# Antibody Fv designs against KhpA

The target is the bacterial RNA-binding protein KhpA: MKELVEKIVQALVDYPEEVRVREIEGPRTNIVEIRVSKPDIGKLIGRAGKNISALRIIVAGAGKGRRYMVEVVEEDRPLSQERQSQEDRNQETD

The starting Fv, with heavy (HC) and light (LC) chains each numbered sequentially: VH: QVQLQQSGAELMKPGASVKISCKSTGYLSAGSYMEWIKQRPGHGLEWIGEIQPKYGITNYNEKFKGKATFTADTSSNTAYMQLSSLTFEDSAVYYCARSDGSDSGGALAYWGQGTSVTVSS VL: DIVMTQSPSSLSASLGGRVTITCKASQDVGRYVGWYQHRPGKGPRLLIHYATKLEPGIPSRFSGGGSGRDYSFNISNLEPEDIATYYCLQYTWDQTFGGGTKLEIK

Predicted starting complex, target first:
């Protein structure tokens, strides 16, 4: 499921290299957590939530009777930002 | 909008069985679950379990295994819960709820009005 | 079994005021916590899912927070319609409600 969701989300967003999908397998429910770059959150969710709703429907159908919960994990700050540092979070340095 | 309609109140004797229905409007997809919740008078809410109607997959709270049995009829969009070997402890309001993977991330987004079951001699 | 310890069990507050309700999980529930409003004679109503996400049509005076094991729920600008019992629910693998908080407006 992880790979399917990654491919779909990468196709929807402007920064596919920032897409992270985590799949957590439980006894009755599998959880799929999606992280994208902050500018891409709107593209993943889509107008009136249409994109995320469609993705959830696809995952439910592809799950073949397994329960899947799909969440977009939004963060207020970059994952690597635990301390302020002079080395900037401008990660596109070559 | 999804709406859930439950069957009416039941007055039962100890040792009997009762079957409660919950009819949903809207399409029941592979991601739709019908949930069952118990509330005794003066108590909080307690999850009994769930059924996935399309595949017939059930999950029960261990406390209710042997007490509750779930079935569903996808042609009528109706879920059922049977309570067996009724005791006074089974007197409660029983709610059905619906969770969808497409709505509210699998939380219990839609609720029925409740069905009162009273067990008395 | 995941236990949700909800506090307080009852509250009394004034119109226009603010209240806070908490739930502590016995283990990390990964923000899979919902908050429900239950008025007598009606079915419960989902207000918040995934700890912080407001449901469509729910006023912004309702809010949720927390992560890991510690979750909070807030109502600001209390209105008479807010008289209800409030429940947290963890919904990771199985589902467990908190004990409920009965809110009264004085």
């Amino acid at each position: 499921m992880k790979e399917l969701v990654e491919k779909i989300v990468q196709a929807l967003v402007d920064y596919p290299e920032e897409v992270r999908v985590r799949e957590i397998e439980g006894p009755r429910t599998n959880i799929v957590e999606i992280r994208v770059s902050k500018p891409d959150i709107g593209k993943l969710i889509g107008r009136a939530g249409k994109n995320i709703s469609a993705l959830r429907i696809i995952v439910a159908g592809a799950g073949k009777g397994r329960r899947y919960m799909v969440e977009v994990v939004e963060e207020d700050r970059p994952l690597s930002q635990e301390r302020q540092s002079q080395e900037d979070r401008n990660q596109e340095t070559d | 909008q999804v709406q859930l309609q439950q069957s009416g109140a039941e007055l039962m004797k100890p040792g009997a069985s009762v079957k409660i229905s919950c009819k949903s409007t809207g399409y029941l997809s592979a991601g739709s679950y019908m949930e069952w919740i118990k509330q005794r008078p003066g108590h909080g809410l307690e999850w009994i379990g769930e059924i996935q109607p399309k595949y017939g997959i059930t999950n029960y709270n261990e406390k209710f295994k042997g007490k509750a049995t779930f079935t569903a009829d996808t042609s009528s969009n109706t879920a059922y819960m049977q309570l067996s070997s009724l005791t006074f402890e089974d007197s409660a309001v029983y709610y059905c709820a619906r969770s969808d993977g497409s709505d509210s991330g699998g939380a219990l987004a839609y609720w029925g009005q409740g069905t009162s079951v009273t067990v008395s001699s | 079994d995941i236990v949700m310890t909800q506090s307080p069990s009852s509250l009394s507050a004034s119109l226009g005021g603010r209240v806070t309700i908490t739930c502590k999980a016995s283990q990390d529930v990964g923000r899979y916590v919902g908050w429900y409003q239950h008025r007598p004679g009606k079915g419960p109503r989902l207000l918040i899912h995934y700890a912080t996400k407001l449901e469509p049509g729910i006023p912004s005076r309702f809010s949720g927070g927390g992560s890991g094991r510690d979750y909070s729920f807030n109502i600001s600008n209390l209105e008479p319609e807010d008289i209800a019992t409030y429940y947290c629910l963890q919904y990771t693998w199985d589902q467990t409600f908190g004990g409920g908080t009965k809110l009264e407006i004085k």

All structures and binding effects here are computed, not measured.

## HC G to L at position 105

This mutant models G to L at HC position 105, which appears to impair binding severely. The CDR-H3 glycine only grazes target R56, M69, V70 and E71, and with leucine no reliable pose emerges. The loop may need glycine's small size or flexibility.

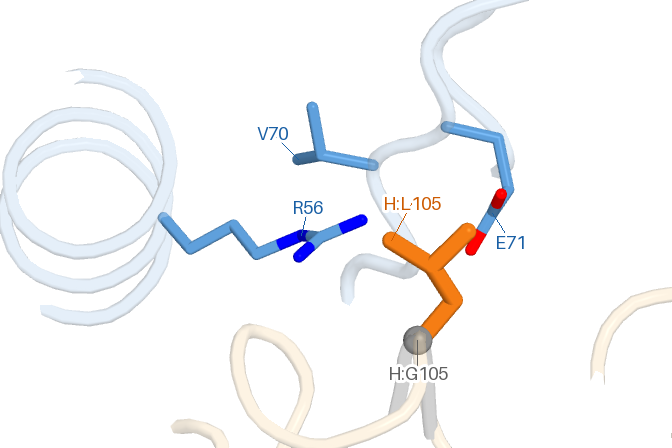
HC G to L at position 105, overlaid on the parent pose near target R56, V70 and E71, with the old side chain gray, the new one orange and target residues blue. Each close-up shows one of several predicted models, with close polar atoms joined by dashes; some don't hold up in repeat predictions, and the text doesn't count them.

## LC K to Y at position 53 and D to G at position 94

Together, these changes likely make a much looser binder than the parent sequence. LC K53 in CDR-L2 forms a salt bridge with target E71 and a hydrogen bond to the V72 backbone, while LC D94 merely brushes target R28. The mutant has no dependable pose. Losing the charge pair is a plausible cause, but neither change is tested alone.

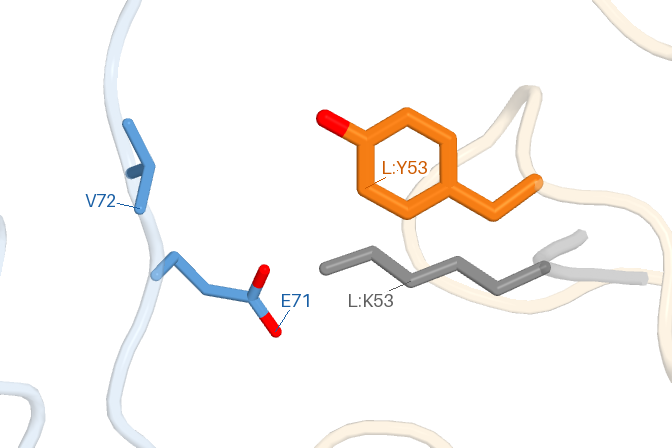
LC K to Y at position 53, with target E71 and V72.

## HC G to L at position 105 and LC Q to S at position 95

Carrying these changes, the binder is predicted to interact far more weakly than the parent sequence. LC Q95 in CDR-L3 has only slight contact with target R28 and R67, and the mutant cannot be placed reliably. The leucine does comparable harm alone, so little can be learned about the serine.

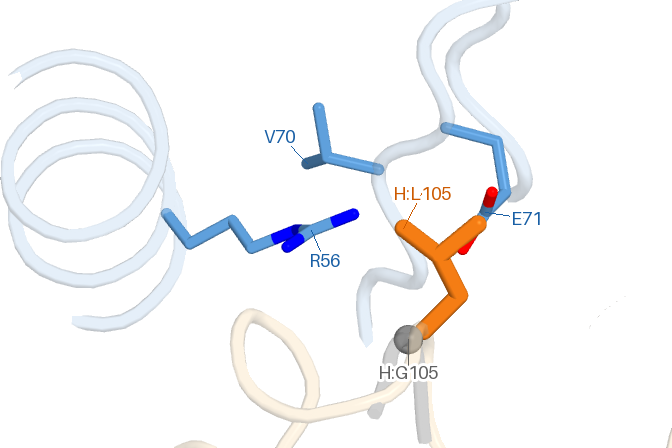
HC G to L at position 105, overlaid on the parent pose near target R56, V70 and E71.

## LC Q to N at position 95

Q to N at LC position 95 is likely on par with the parent sequence. The pose shifts, and the shorter amide still grazes target R28 but no longer R67. Such marginal contact seems to matter little, and the change is not kept.

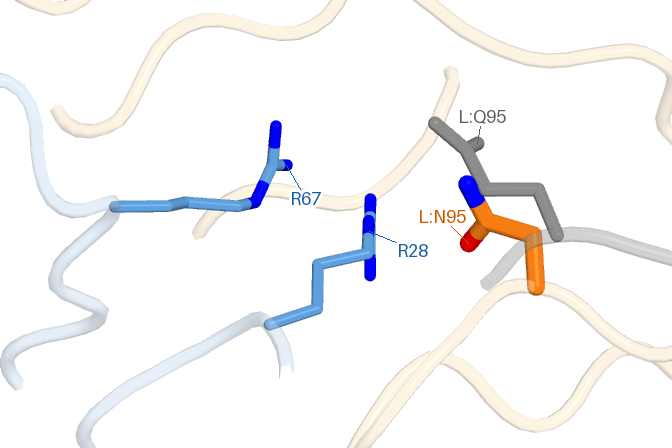
LC Q to N at position 95, with target R28 and R67.

## LC Y to S at position 91

With Y to S at LC position 91, the mutant is predicted to bind much less strongly than the parent sequence. The CDR-L3 tyrosine rests against target M69, and serine yields no trustworthy pose. An aromatic ring suits methionine's nonpolar side chain, which serine is probably too small to cover.

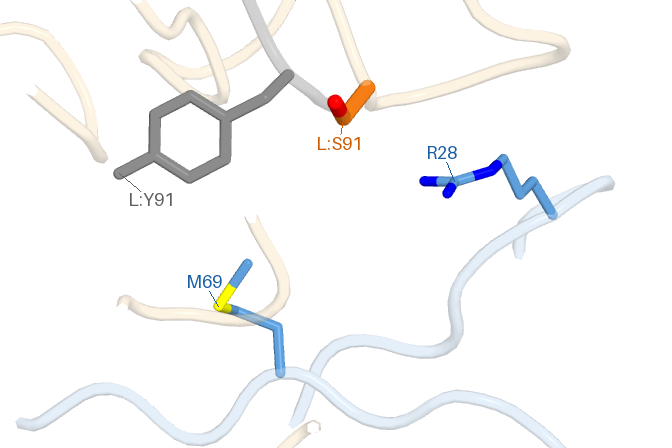
LC Y to S at position 91, with target R28 and M69.

## HC N to R at position 59 and LC T to I at position 92

Modeled together, these changes appear to enhance binding greatly. In CDR-H2, arginine keeps asparagine's packing against target R28 and adds a hydrogen bond to the P27 backbone. In CDR-L3, threonine only skims target R28, T29 and M69, whereas isoleucine makes a hydrophobic contact with target I31.

Target R28 also gains a salt bridge with HC E35 and a hydrogen bond with the LC Y91 backbone. The credit cannot be divided between the changes, and both enter the parent sequence.

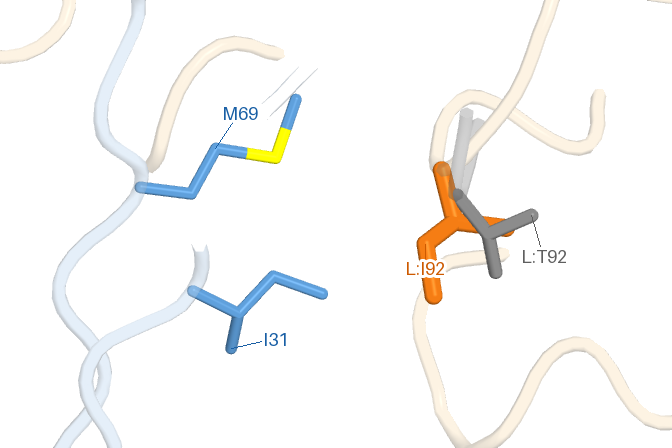
LC T to I at position 92, with target I31 and M69.

## HC E to W at position 50 and LC Y to N at position 50

This pair likely leaves the binder far looser than the parent sequence. HC E50 in CDR-H2 forms salt bridges with target R28 and R67, and LC Y50 in CDR-L2 lies against target E71. No convincing pose remains. Removing either the charge or the ring could be responsible.

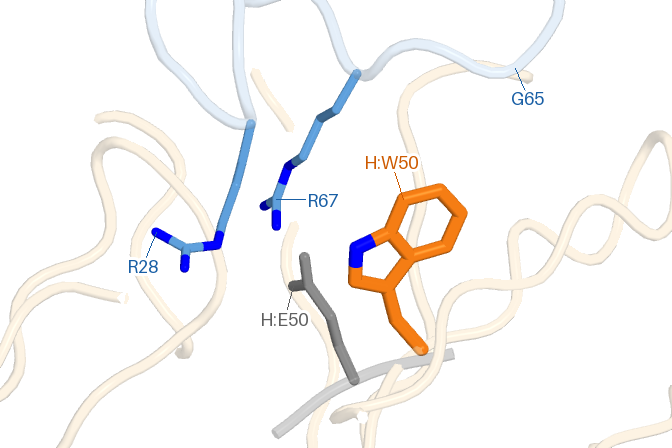
HC E to W at position 50, with target R28, G65 and R67.

## HC E to Q at position 50

With E to Q at HC position 50, the computed interaction is much weaker than that of the parent sequence. Glutamine has nearly the shape of glutamate but cannot form its salt bridges to target R28 and R67, and no stable placement is found. This points to the negative charge itself as the requirement.

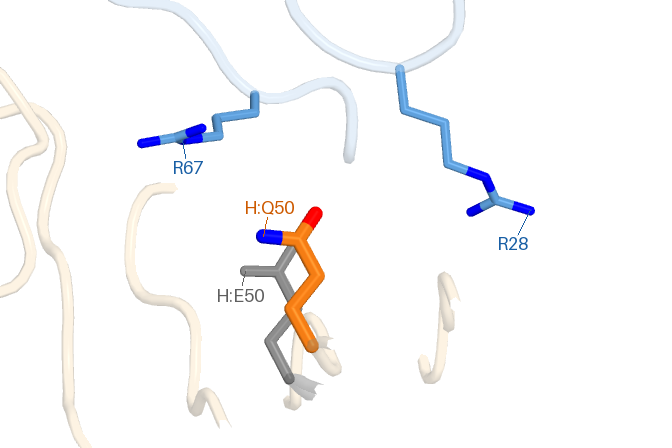
HC E to Q at position 50, with target R28 and R67.

## HC G to Y at position 105 and LC Y to D at position 50

These changes likely give a far poorer binder than the parent sequence. Tyrosine adds bulk where glycine skims target R56, M69 and E71, and aspartate replaces the ring lying against E71 with a like charge. Crowding, repulsion or both may explain why the pose becomes uncertain.

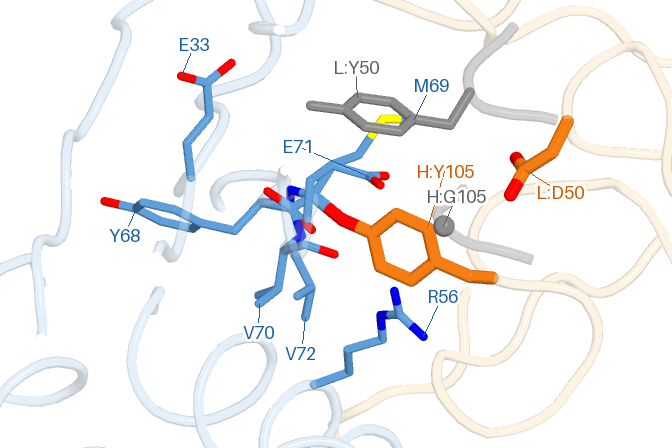
HC G to Y at position 105 and LC Y to D at position 50, with target E33, R56, Y68, M69, V70, E71 and V72.

## HC Y to N at position 33 and LC D to Y at position 94

This mutant is expected to bind far less strongly than the parent sequence. HC Y33 in CDR-H1 packs against target R67, while asparagine only brushes R28 and R67. The new LC tyrosine does settle against target R28, but the pose shifts and HC E35 and E50 lose their salt bridges to R67. The HC ring may hold that arginine in place, though either change could cause the loss.

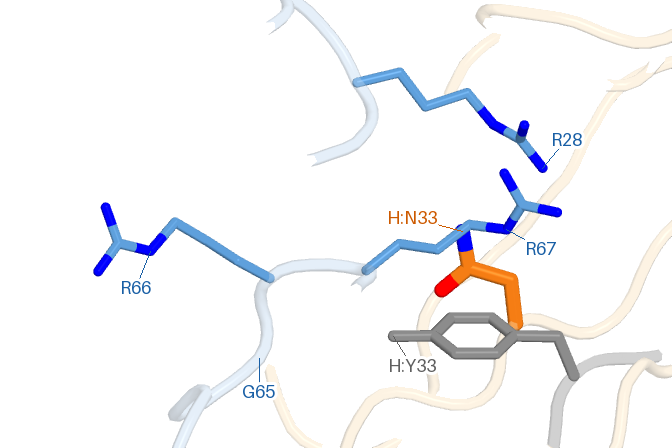
HC Y to N at position 33, with target R28, G65, R66 and R67.

## LC W to G at position 93

In the model, W to G at LC position 93 appears to enhance binding. The CDR-L3 tryptophan's packing on target G26 and P27 disappears, but the backbone hydrogen bond to R28 survives. In the shifted pose, LC I92 packs against target T29 and bonds to it through its backbone, and HC Y33 gains a hydrogen bond to the target G65 backbone. LC Y32 loses its bond to target E33.

Removing the bulky ring may let the loop fit better against the target. The glycine joins the parent sequence.

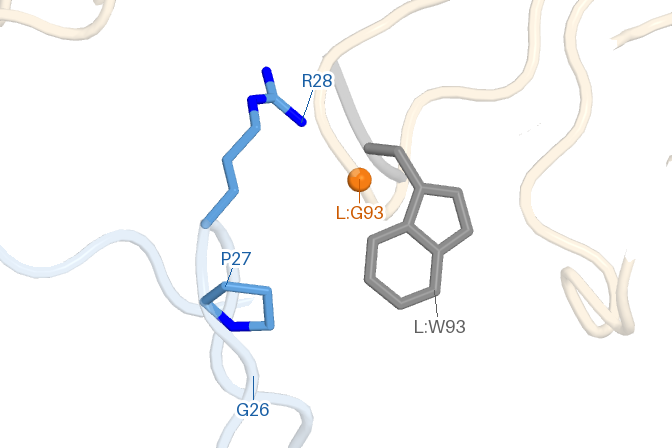
LC W to G at position 93, with target G26, P27 and R28.

## LC Y to S at position 91

In this background, Y to S at LC position 91 likely makes a looser binder than the parent sequence. Serine retains the backbone hydrogen bond to target R28 but loses the packing on M69. The pose moves, and LC I92 loses its hold on target T29. The ring again seems to matter, perhaps also by positioning its neighbor.

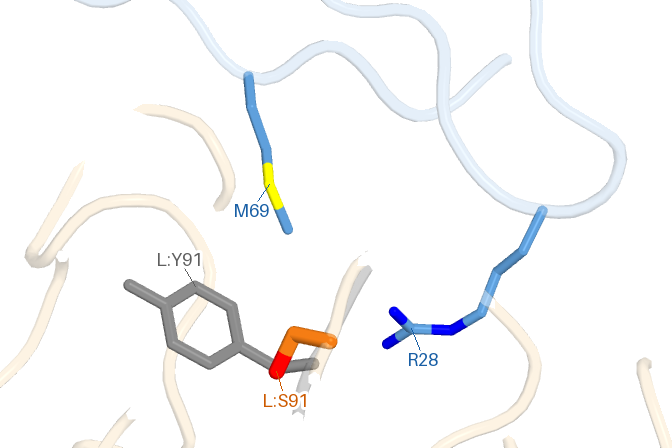
LC Y to S at position 91, with target R28 and M69.

## HC G to L at position 101

Carrying G to L at HC position 101, the binder has a predicted interaction that roughly matches the parent sequence. The CDR-H3 glycine hardly reaches target R56, whereas leucine packs against R67 and M69. The pose shifts, however, and HC Y33 and S99 lose their hydrogen bonds to target R67. Gains and losses may cancel, and the change is not kept.

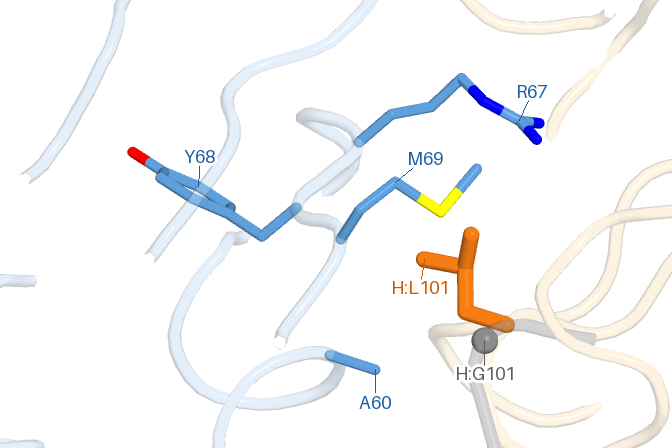
HC G to L at position 101, with target A60, R67, Y68 and M69.

## HC A to P at position 30 and S to P at position 102

The double proline mutant is likely on par with the parent sequence. HC position 30 in CDR-H1 grazes target A60 and G61 either way. HC position 102 in CDR-H3 trades packing on target I57 for packing on S53 and backbone hydrogen bonds with S53 and R56.

In the shifted pose, LC Y32 regains its bond to target E33, but HC Y33 releases target G65 and LC I92 releases target T29. The exchange seems even, and neither proline is retained.

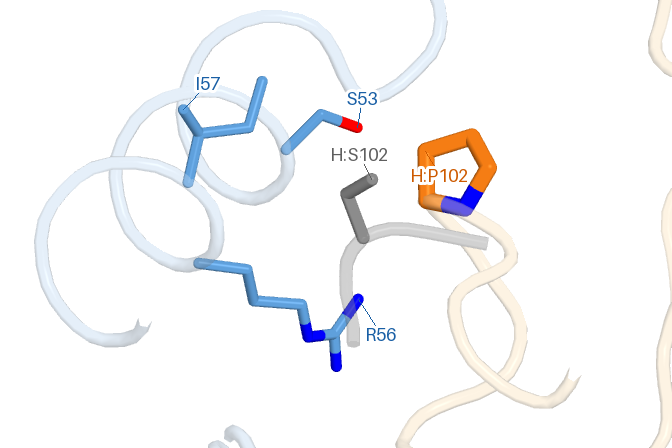
HC S to P at position 102, with target S53, R56 and I57.

## LC Q to N at position 95

With Q to N at LC position 95, this mutant is predicted to bind about as strongly as the parent sequence. Glutamine now packs against target R28, which asparagine only brushes. As the pose adjusts, LC I92 stops packing on target T29 and LC Y32 bonds to target E33. Either amide seems acceptable, and glutamine stays.

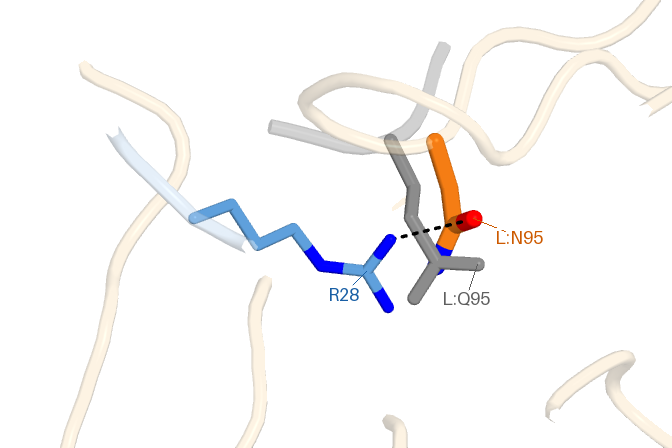
LC Q to N at position 95, with target R28.

## HC G to L at position 31 and R to N at position 59

When modeled, this combination appears to impair binding. In CDR-H1, glycine only grazes target A60, while leucine packs against target R56 and I57. Asparagine still lies against target R28 but lacks arginine's hydrogen bond to the P27 backbone.

The pose shifts, bringing HC W47 and E50 against target R28 and giving HC G101 a backbone bond to target R56. However, HC E35 loses its salt bridge to R28, and HC Y33 its bonds to target G65 and R67. This fits a benefit from arginine at HC position 59 without isolating it.

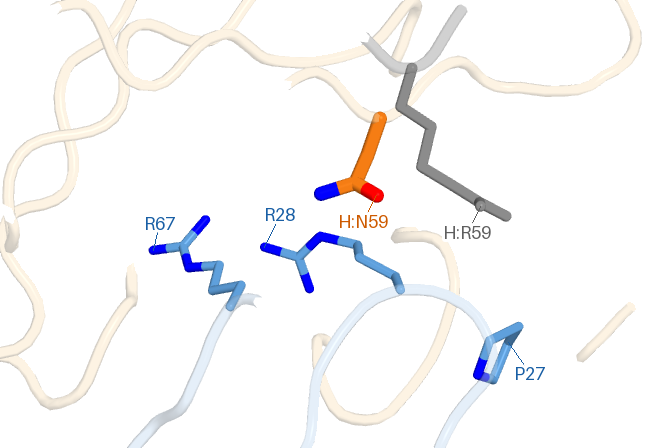
HC R to N at position 59, with target P27, R28 and R67.

## HC Q to N at position 52 and G to L at position 105

These changes likely make the binder looser than the parent sequence. HC position 52 in CDR-H2 skims target G65 with either amide. Leucine makes no lasting contact, where glycine brushes target M69 and E71. In the altered pose, HC Y33 and S99 lose hydrogen bonds to target R67, and LC K53 loses its salt bridge to E71. The earlier mutants make leucine the likelier cause.

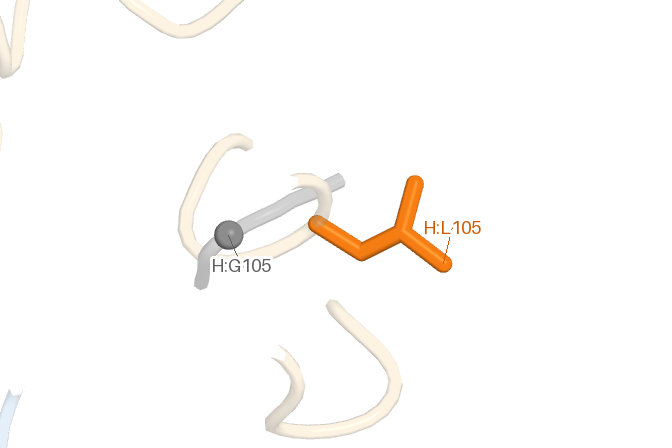
HC G to L at position 105, with the old binder overlaid on the new pose and no target residue close enough to draw.

## HC A to D at position 30 and LC R to Q at position 31

With these changes, the computed interaction is weaker than that of the parent sequence. HC A30 only grazes target A60 and G61, LC R31 in CDR-L1 only grazes target L79, and neither replacement keeps a steady contact. The pose shifts: LC Y32 bonds to target E33, while HC Y33 loses its bond to the R67 backbone and LC I92 leaves target T29. The slight original contacts do not explain this rearrangement.

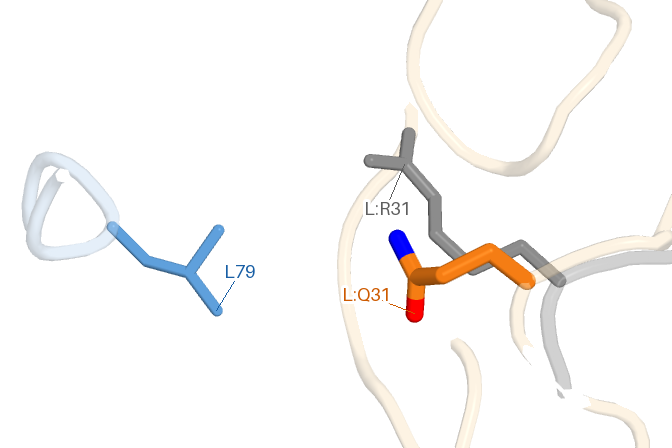
LC R to Q at position 31, with target L79.

## The resulting design

The best design carries N to R at HC position 59, T to I at LC position 92 and W to G at LC position 93. It is predicted to bind far better than the starting Fv, with moderate confidence in the modeled interface.

Its sequence is: VH: QVQLQQSGAELMKPGASVKISCKSTGYLSAGSYMEWIKQRPGHGLEWIGEIQPKYGITRYNEKFKGKATFTADTSSNTAYMQLSSLTFEDSAVYYCARSDGSDSGGALAYWGQGTSVTVSS VL: DIVMTQSPSSLSASLGGRVTITCKASQDVGRYVGWYQHRPGKGPRLLIHYATKLEPGIPSRFSGGGSGRDYSFNISNLEPEDIATYYCLQYIGDQTFGGGTKLEIK

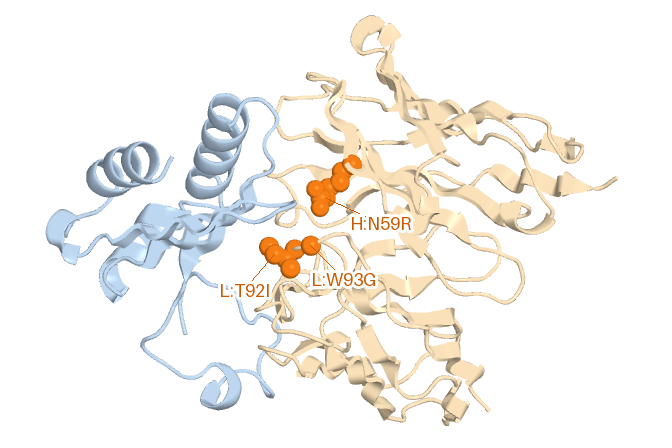
The whole final complex, with the target pale blue, the binder pale orange and the side chains that differ from the start as orange spheres.

## What KhpA wants from a binder

The predictions favor acidic side chains facing the target's loop arginines, R28 and R67. HC E35 and E50 supply these, and even glutamine is a poor substitute for E50. Tyrosine at HC position 33 covers target R67, and arginine at HC position 59 reaches the target P27 backbone.

On the target's strands, the models favor aromatic or hydrophobic side chains: LC Y91 against M69, LC I92 against I31, and LC Y32 and Y50 against E71, which also pairs with the positive charge of LC K53. Of these, only Y91 is tested alone. Glycine is preferred to tryptophan at LC position 93, where the backbone binds target R28.

The predictions argue against bulk at HC position 105, a small side chain at LC position 91 and loss of charge at HC position 50. Extra packing, as at HC position 101, brings no expected gain when it comes at the cost of hydrogen bonds to target R67.